# Substitutions in a nanobody directed at a YokE-like PH domain

The target was the YokE-like PH domain-containing protein from Bacilli bacterium.

Target sequence: MLVIIREELLKRVIKKNHLDPNSIMYKGVAFYQDHNITFLYVITPEELVLSDGKKINKKINLDLISEISIKQIDDLTYEVFICDKQKQIQERFILLDFEEFDKFFEGFKKSDFE

Starting nanobody, numbered sequentially along the chain: QVQLQESGGGLVQAGGSLRLSCAASGSTDGILAVGWYRQAPGKEREFVATILYNGRLKYADSVKGRFTISRDNAKNTVYLQMNSLKPEDTAVYYCAVLSAGRGGGGGMYRYWGQGTQVTVSS

A model of the two together, with the target as the first chain:
Amino acid sequence: MLVIIREELLKRVIKKNHLDPNSIMYKGVAFYQDHNITFLYVITPEELVLSDGKKINKKINLDLISEISIKQIDDLTYEVFICDKQKQIQERFILLDFEEFDKFFEGFKKSDFE
Amino acid sequence: QVQLQESGGGLVQAGGSLRLSCAASGSTDGILAVGWYRQAPGKEREFVATILYNGRLKYADSVKGRFTISRDNAKNTVYLQMNSLKPEDTAVYYCAVLSAGRGGGGGMYRYWGQGTQVTVSS
Repeated sequence: MLVIIREELLKRVIKKNHLDPNSIMYKGVAFYQDHNITFLYVITPEELVLSDGKKINKKINLDLISEISIKQIDDLTYEVFICDKQKQIQERFILLDFEEFDKFFEGFKKSDFE
Repeated sequence: QVQLQESGGGLVQAGGSLRLSCAASGSTDGILAVGWYRQAPGKEREFVATILYNGRLKYADSVKGRFTISRDNAKNTVYLQMNSLKPEDTAVYYCAVLSAGRGGGGGMYRYWGQGTQVTVSS
């Protein structure tokens, strides 16, 4: 019944984005609500990668992130905002398991989006 | 295109137990979360429990320690074991699924079952 991250989707994301599989620290499912599109987030020591291995292939250098803002949408979903050092929103997407995502960003400046 | 069938509701005395079942059929290969919600008369539907795609379990504070959500992937079925039931647990219980469809890159959709009545008497 429940779908774990499909092996073929992860392989496609790794290949398209030239990732070293051994460098992946975290991965999970995310989506853009505006276009109702699902994809993977992948965290390496250097980058946050947002990709479905097809139409969506974005990389954000972790050194450029200064703040992560969070808004709980409902009991299951959280909207995440990734901000750069100029306080500009670089990415916005929705997660189901924010607590796993948050573990990697524990050292970053964080704020509740109110 | 996911169809959900709940079962296991009924009348039980306070302190008793019930086990609800939710069987899923149709396009079940994109399911990201399966859970339970409930709605008491005159109240809004509220979250009870869910299983996420990564195996994490979530519970409403009002049911923690008393309710347990579990799954049987071979049967495409999710269960809610409800112990130490209280009159305030009386509600229609709904199974709900959040689905990504088509294995990623597709949209996200929520599907609901028809509901099963749970009544807890004093």

All structures and binding outcomes described here were computational predictions, and none came from an assay.

## 1. K58E and G105M

Compared with the starting sequence, the K58E/G105M mutant was predicted to bind about equally well and was not retained. In CDR2, E58 gave up a hydrogen bond to target Y78 and lay near the like charge of target E99. In CDR3, M105 lost a backbone hydrogen bond to target T38. The contacts did not explain why these losses cost so little.

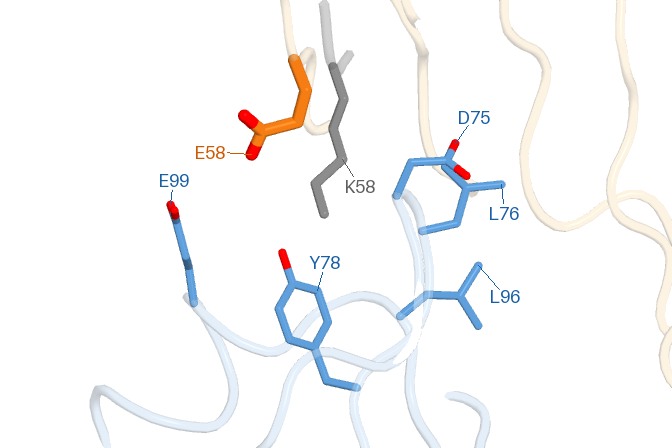
K58E near target Y78 and E99, with the old side chain gray, the new one orange and target residues blue. The close-ups each come from a single predicted structure, whose polar contacts are dashed; the text counts only contacts that most of the models share.

## 2. V34G, Y53V and R56K

With V34G, Y53V and R56K, the binder's predicted hold loosened greatly, and no reliable complex emerged. In the parent sequence, V34 had touched target M1 and L2, Y53 had nestled against target I5, G28, V29 and L96, and R56 had formed salt bridges with target D97 and E99. Shrinking two packing residues probably removed hydrophobic contact, although no single substitution could be blamed.

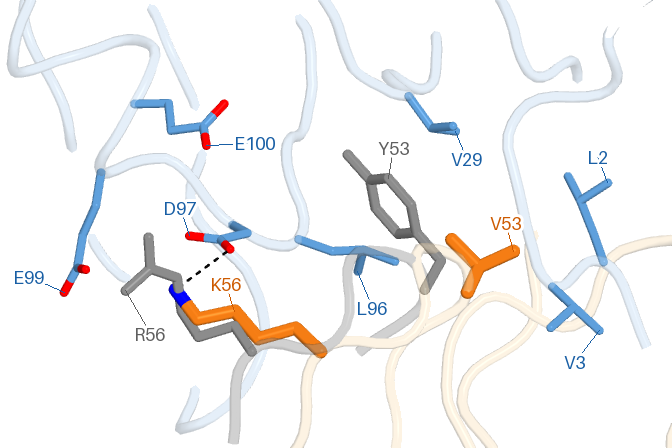
Y53V and R56K with target V29, L96, D97 and E99.

## 3. V34T and G106F

V34T with G106F appeared to impair modelled binding. The more polar T34 in CDR1 no longer packed against target M1 and L2, while F106 in CDR3 lost both hydrogen bonds from the glycine backbone to target T38. Glycine may have allowed a closer approach than a bulky residue could.

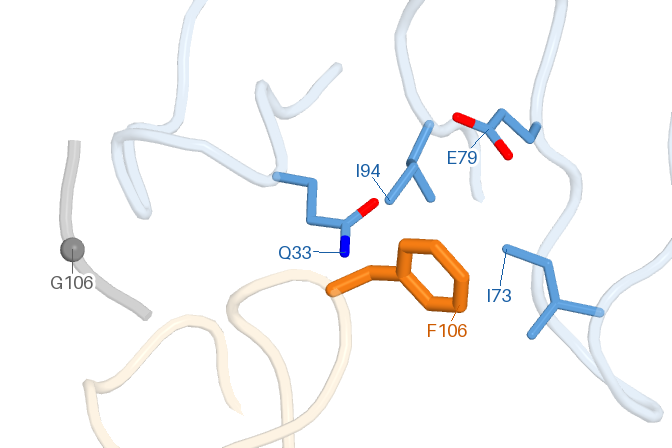
G106F near target Q33 and I94, with the old binder overlaid on the new pose.

## 4. R102P

The R102P mutant was predicted to bind better and became the parent sequence. Neither residue at this CDR3 position made a lasting target contact. Nearby, binder Y109 gained a hydrogen bond to target N36, although other polar contacts disappeared. Proline restricts backbone rotation, so it may have acted indirectly by shaping the loop.

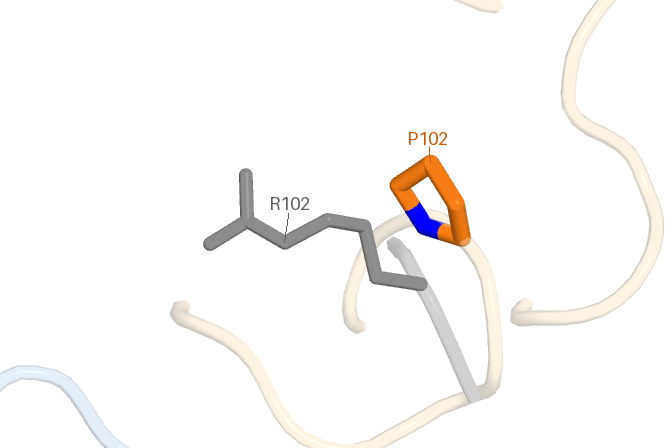
R102P, with no target residue close enough to be drawn.

## 5. V34A and M108I

Relative to the parent sequence, V34A with M108I gave weaker predicted binding. The short A34 scarcely reached target M1 and L2. In CDR3, I108 still met target F31, but its neighbor Y109 lost the hydrogen bond to target N36. Either reduced packing or a disturbed loop could have been responsible.

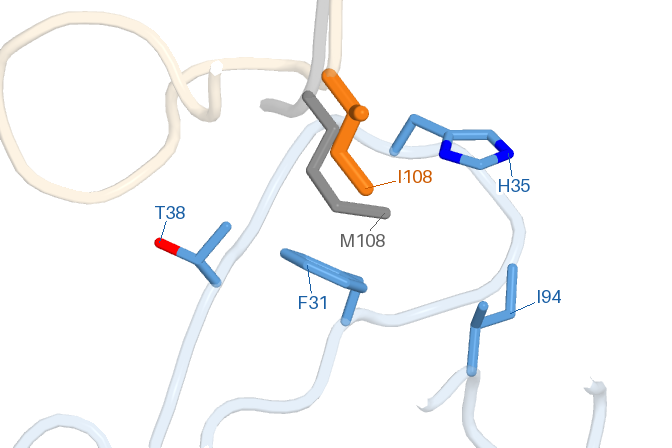
M108I with target F31, H35, T38 and I94.

## 6. G107P

With G107P, the computed hold on the target loosened. The backbone of G107 had hydrogen-bonded to that of target N36, whereas proline, which has no amide hydrogen, only grazed it. Binder Y109 also lost its bond to N36, and framework Y37 left target D75. A new bond from binder M108 to N36 apparently did not compensate in this background.

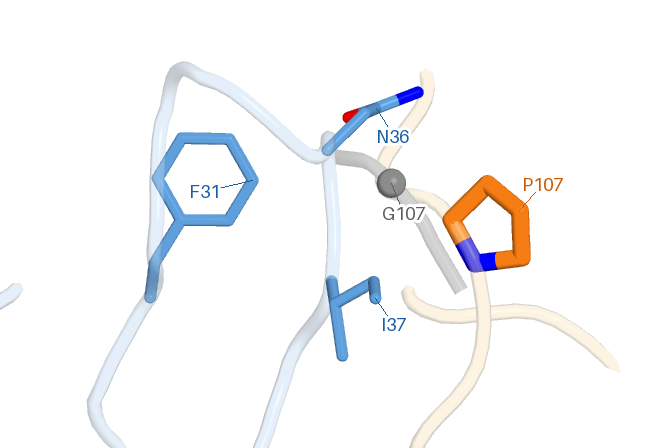
G107P beside target F31, N36 and I37.

## 7. G106L, M108F and R110Y

Together, G106L, M108F and R110Y were predicted to impair binding. Among these CDR3 residues, F108 preserved packing against target F31, but L106 lost the hydrogen bonds to target T38, as F106 had. Uncharged Y110 could not replace arginine's salt bridges to target D74 and D75.

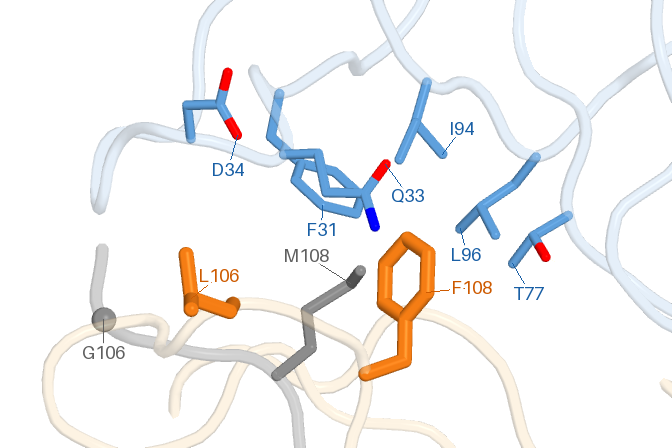
M108F and G106L near target F31 and L96, with the old binder overlaid on the new pose.

## 8. D29Q, A33Y and Y53M

For the D29Q/A33Y/Y53M mutant, predicted binding was far worse, and the binder could not be placed with confidence. Methionine lacked the ring and hydroxyl of Y53, which had packed broadly and hydrogen-bonded to the backbone of target V29. In CDR1, tyrosine may also have overfilled the space at A33, near target L2 and L76.

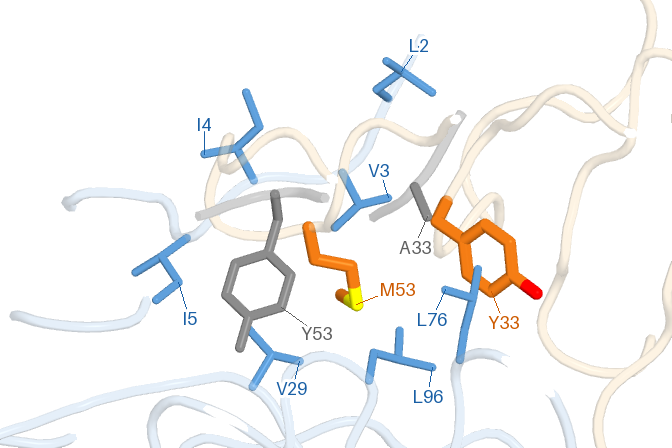
Y53M and A33Y with target L2, V29, L76 and L96.

## 9. L32N and R110H

Against the parent sequence, L32N with R110H was computed to bind worse. In CDR1, N32 still touched target V29 but lost target L96, consistent with a polar amide suiting this hydrophobic patch poorly. H110, shorter than arginine and mostly neutral, lost the salt bridges to target D74 and D75.

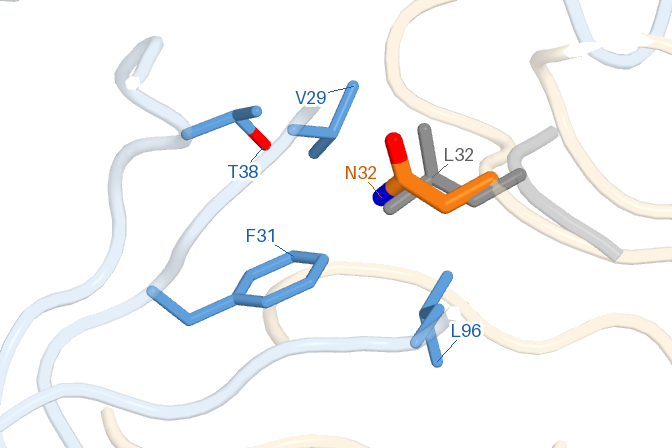
L32N with target V29, F31, T38 and L96.

## 10. L98I and G105T

With L98I and G105T, the predicted hold tightened, and both CDR3 substitutions were carried forward. I98 kept leucine's contact with target L96 and added target L76. T105 formed a backbone hydrogen bond to target T38, which glycine had only brushed in the parent sequence. These β-branched residues may have improved packing and steadied the loop, but their contributions were not separated.

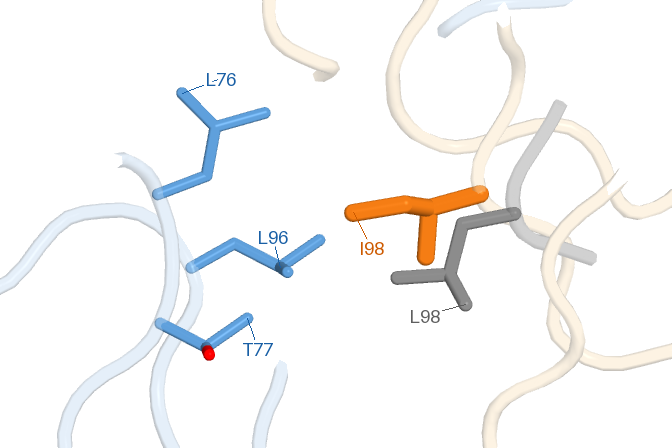
L98I with target L76, T77 and L96.

## 11. A33F and G107M

A33F with G107M appeared to impair modelled binding severely, leaving no dependable structure of the complex. A33 had lain at the edge of contact with target V3, and G107 had bonded to the backbone of target N36. One or both sites may have lacked room for a large side chain.

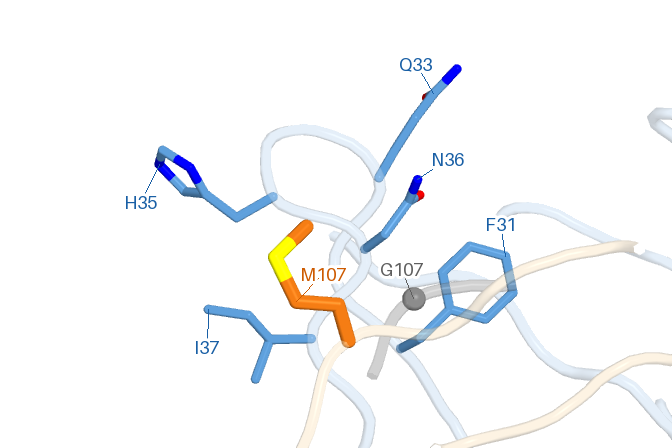
G107M with target F31, H35 and N36.

## 12. L52E

The L52E mutant was predicted to bind far worse, and its binding orientation was uncertain. L52 in CDR2 had packed against target D97. Glutamate replaced that nonpolar surface with a negative charge beside another carboxylate, making repulsion a likely cause.

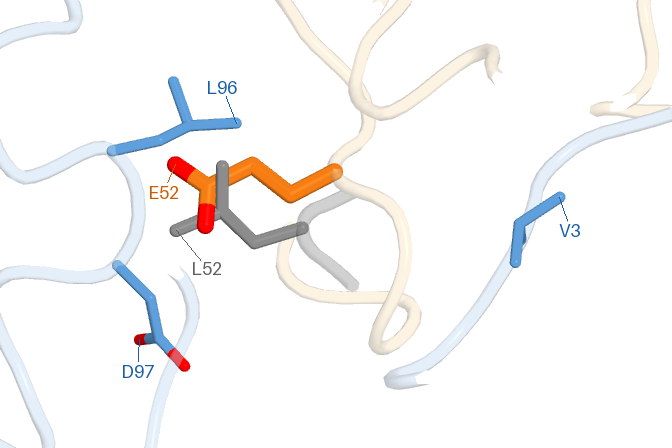
L52E with target V3, L96 and D97.

## 13. L52I and R56Y

L52I with R56Y roughly matched the parent sequence in predicted binding and was not adopted. I52 stayed nonpolar but made only glancing contacts. Y56 exchanged salt bridges with target D97, E99 and E100 for packing against target Y26 and E100, suggesting that those charge pairs were replaceable.

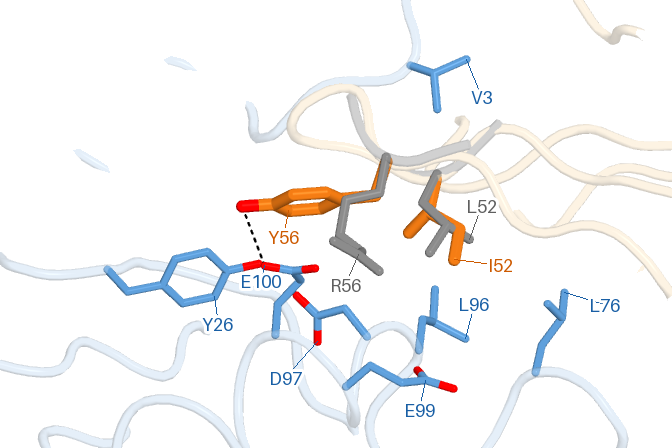
R56Y and L52I with target Y26, D97 and E100.

## 14. I31S, Y53M and G106T

With I31S, Y53M and G106T, the computed hold loosened sharply, and no credible pose was found. Each CDR had a contact residue altered: I31 had packed against target M1, Y53 against the patch around target V29, and G106 had bonded to target T38. Their individual costs remained unknown.

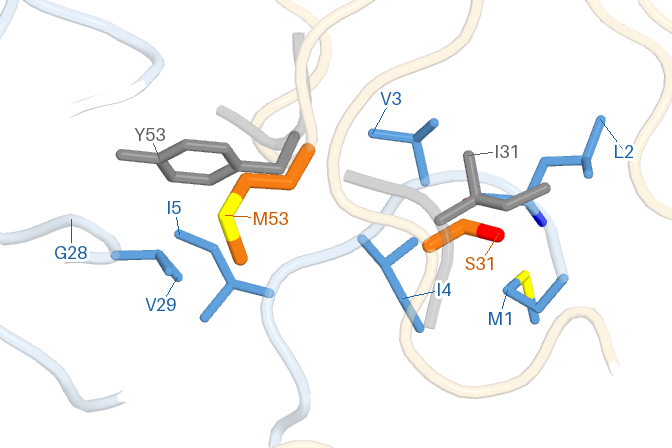
Y53M and I31S with target M1, V3, I5 and V29.

## 15. I98T and G107H

I98T with G107H was predicted to impair binding greatly. The smaller, polar T98 lost target L96 and scarcely reached target L76. H107 hydrogen-bonded to the backbone of target H35 and N36, but binder T105 lost its bond to target T38, and binder R110 its salt bridge to target D74. The new bonds apparently did not offset these losses.

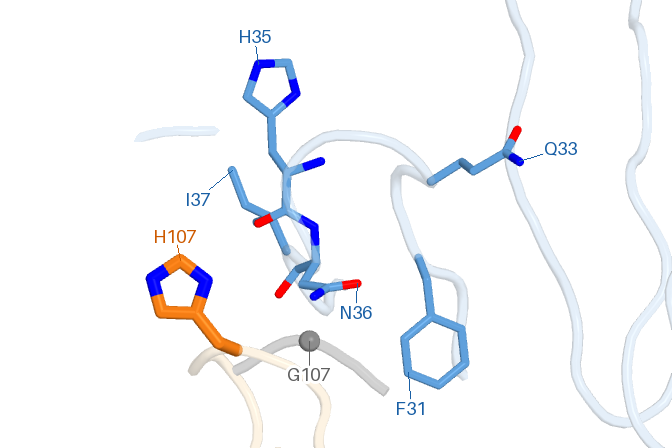
G107H with target F31, H35 and N36.

## 16. D29E and L52S

For the D29E/L52S mutant, modelled binding was far worse. In CDR1, E29 kept a backbone hydrogen bond to target R6 but traded the salt bridge for packing. S52 made little contact with target D97. Taken with L52E and L52I, this suggested that position 52 needed nonpolar bulk, although D29E may have contributed.

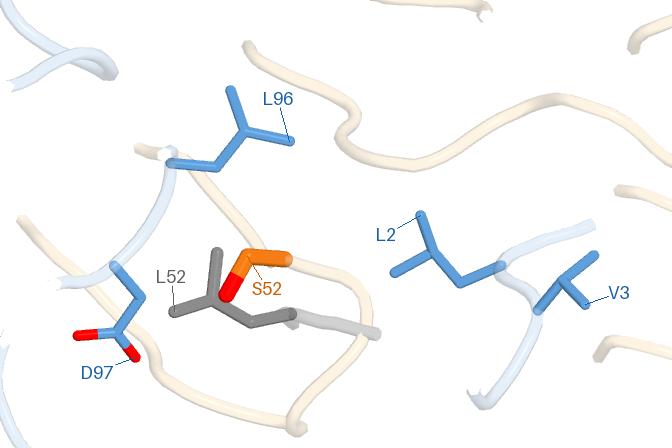
L52S with target L2, V3, L96 and D97.

## 17. R56Q

R56Q was about equivalent in predicted binding, and the parent sequence stayed unchanged. Glutamine replaced the salt bridges with hydrogen bonds to target E99 and E100 and removed a positive charge near target K103. These effects may have balanced.

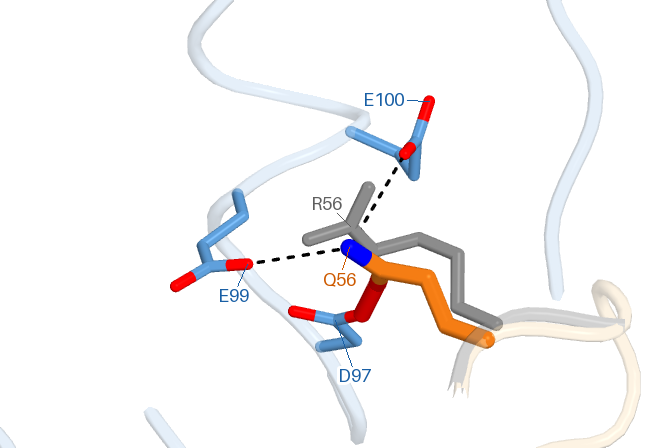
R56Q with target D97, E99 and E100.

## 18. S99D, G107P and Y109E

With S99D, G107P and Y109E, the predicted hold tightened, and all three entered the parent sequence. P107 packed against target N36 in place of glycine's hydrogen bond, and binder T105 gained contact with target L9. Neither D99 nor E109 touched the target steadily. Because G107P alone had been unfavorable earlier, its effect probably depended on the surrounding CDR3 sequence, or its partners outweighed its cost.

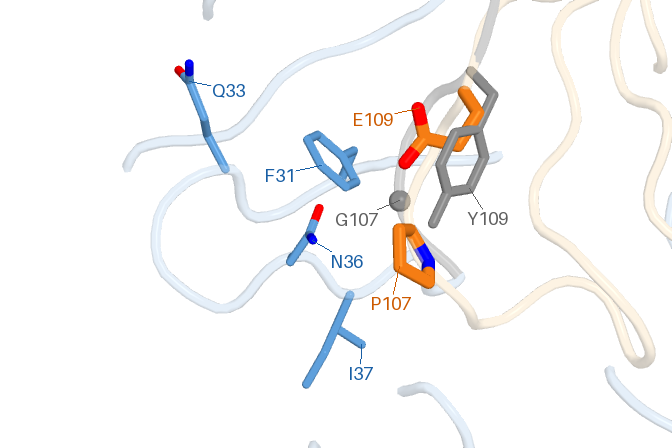
G107P and Y109E with target F31, Q33 and N36.

## 19. T28D and G104L

T28D with G104L appeared to impair computed binding. In CDR1, charged D28 lost threonine's packing against the hydrophobic target L2. In CDR3, L104 reached target V3, but binder V34 and Y53 both lost contact with that residue, suggesting that leucine displaced existing packing.

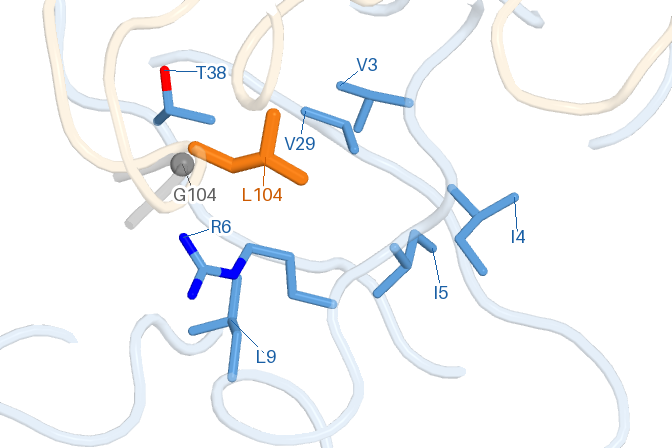
G104L with target V3, I5, L9 and T38.

## The final design and the target's preferences

The best design carried L98I, S99D, R102P, G105T, G107P and Y109E, all in CDR3. It was predicted to bind far better than the starting nanobody, with a confidently modelled interface.

Final sequence: QVQLQESGGGLVQAGGSLRLSCAASGSTDGILAVGWYRQAPGKEREFVATILYNGRLKYADSVKGRFTISRDNAKNTVYLQMNSLKPEDTAVYYCAVIDAGPGGTGPMERYWGQGTQVTVSS

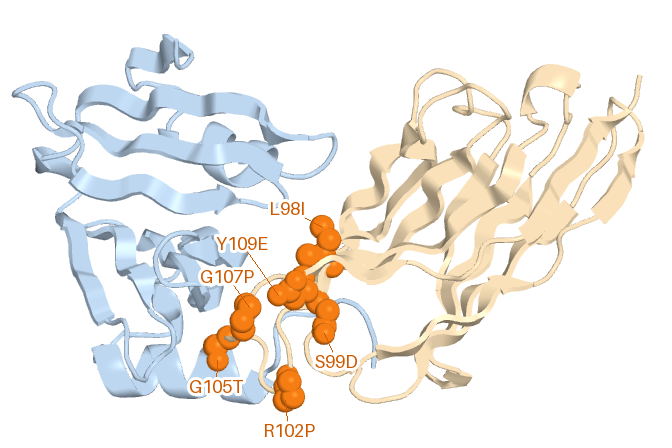
The final complex, with the target pale blue, the binder pale orange and the substituted side chains as orange spheres.

The predictions favored nonpolar coverage of the target's N-terminal segment and of target V29, F31, L76 and L96. Binder Y53 supplied a broad aromatic surface and a hydrogen bond, supported by L32, V34, I98 and M108. Along CDR3, they favored T105 and G106 for backbone bonding to target T38, proline at 102, and R110 opposite target D74. Proline at 107 was favored only alongside other loop changes. Binder position 52 suited leucine or isoleucine, whereas position 56 accepted arginine, glutamine or tyrosine.

The clearest feature to avoid was a negative charge at binder position 52, beside target D97. On the less direct evidence of combined substitutions, the predictions also disfavored replacing binder Y53 or R110, adding bulk at 33 or 106, placing methionine or histidine at 107, and making 32, 34 or 98 smaller or more polar.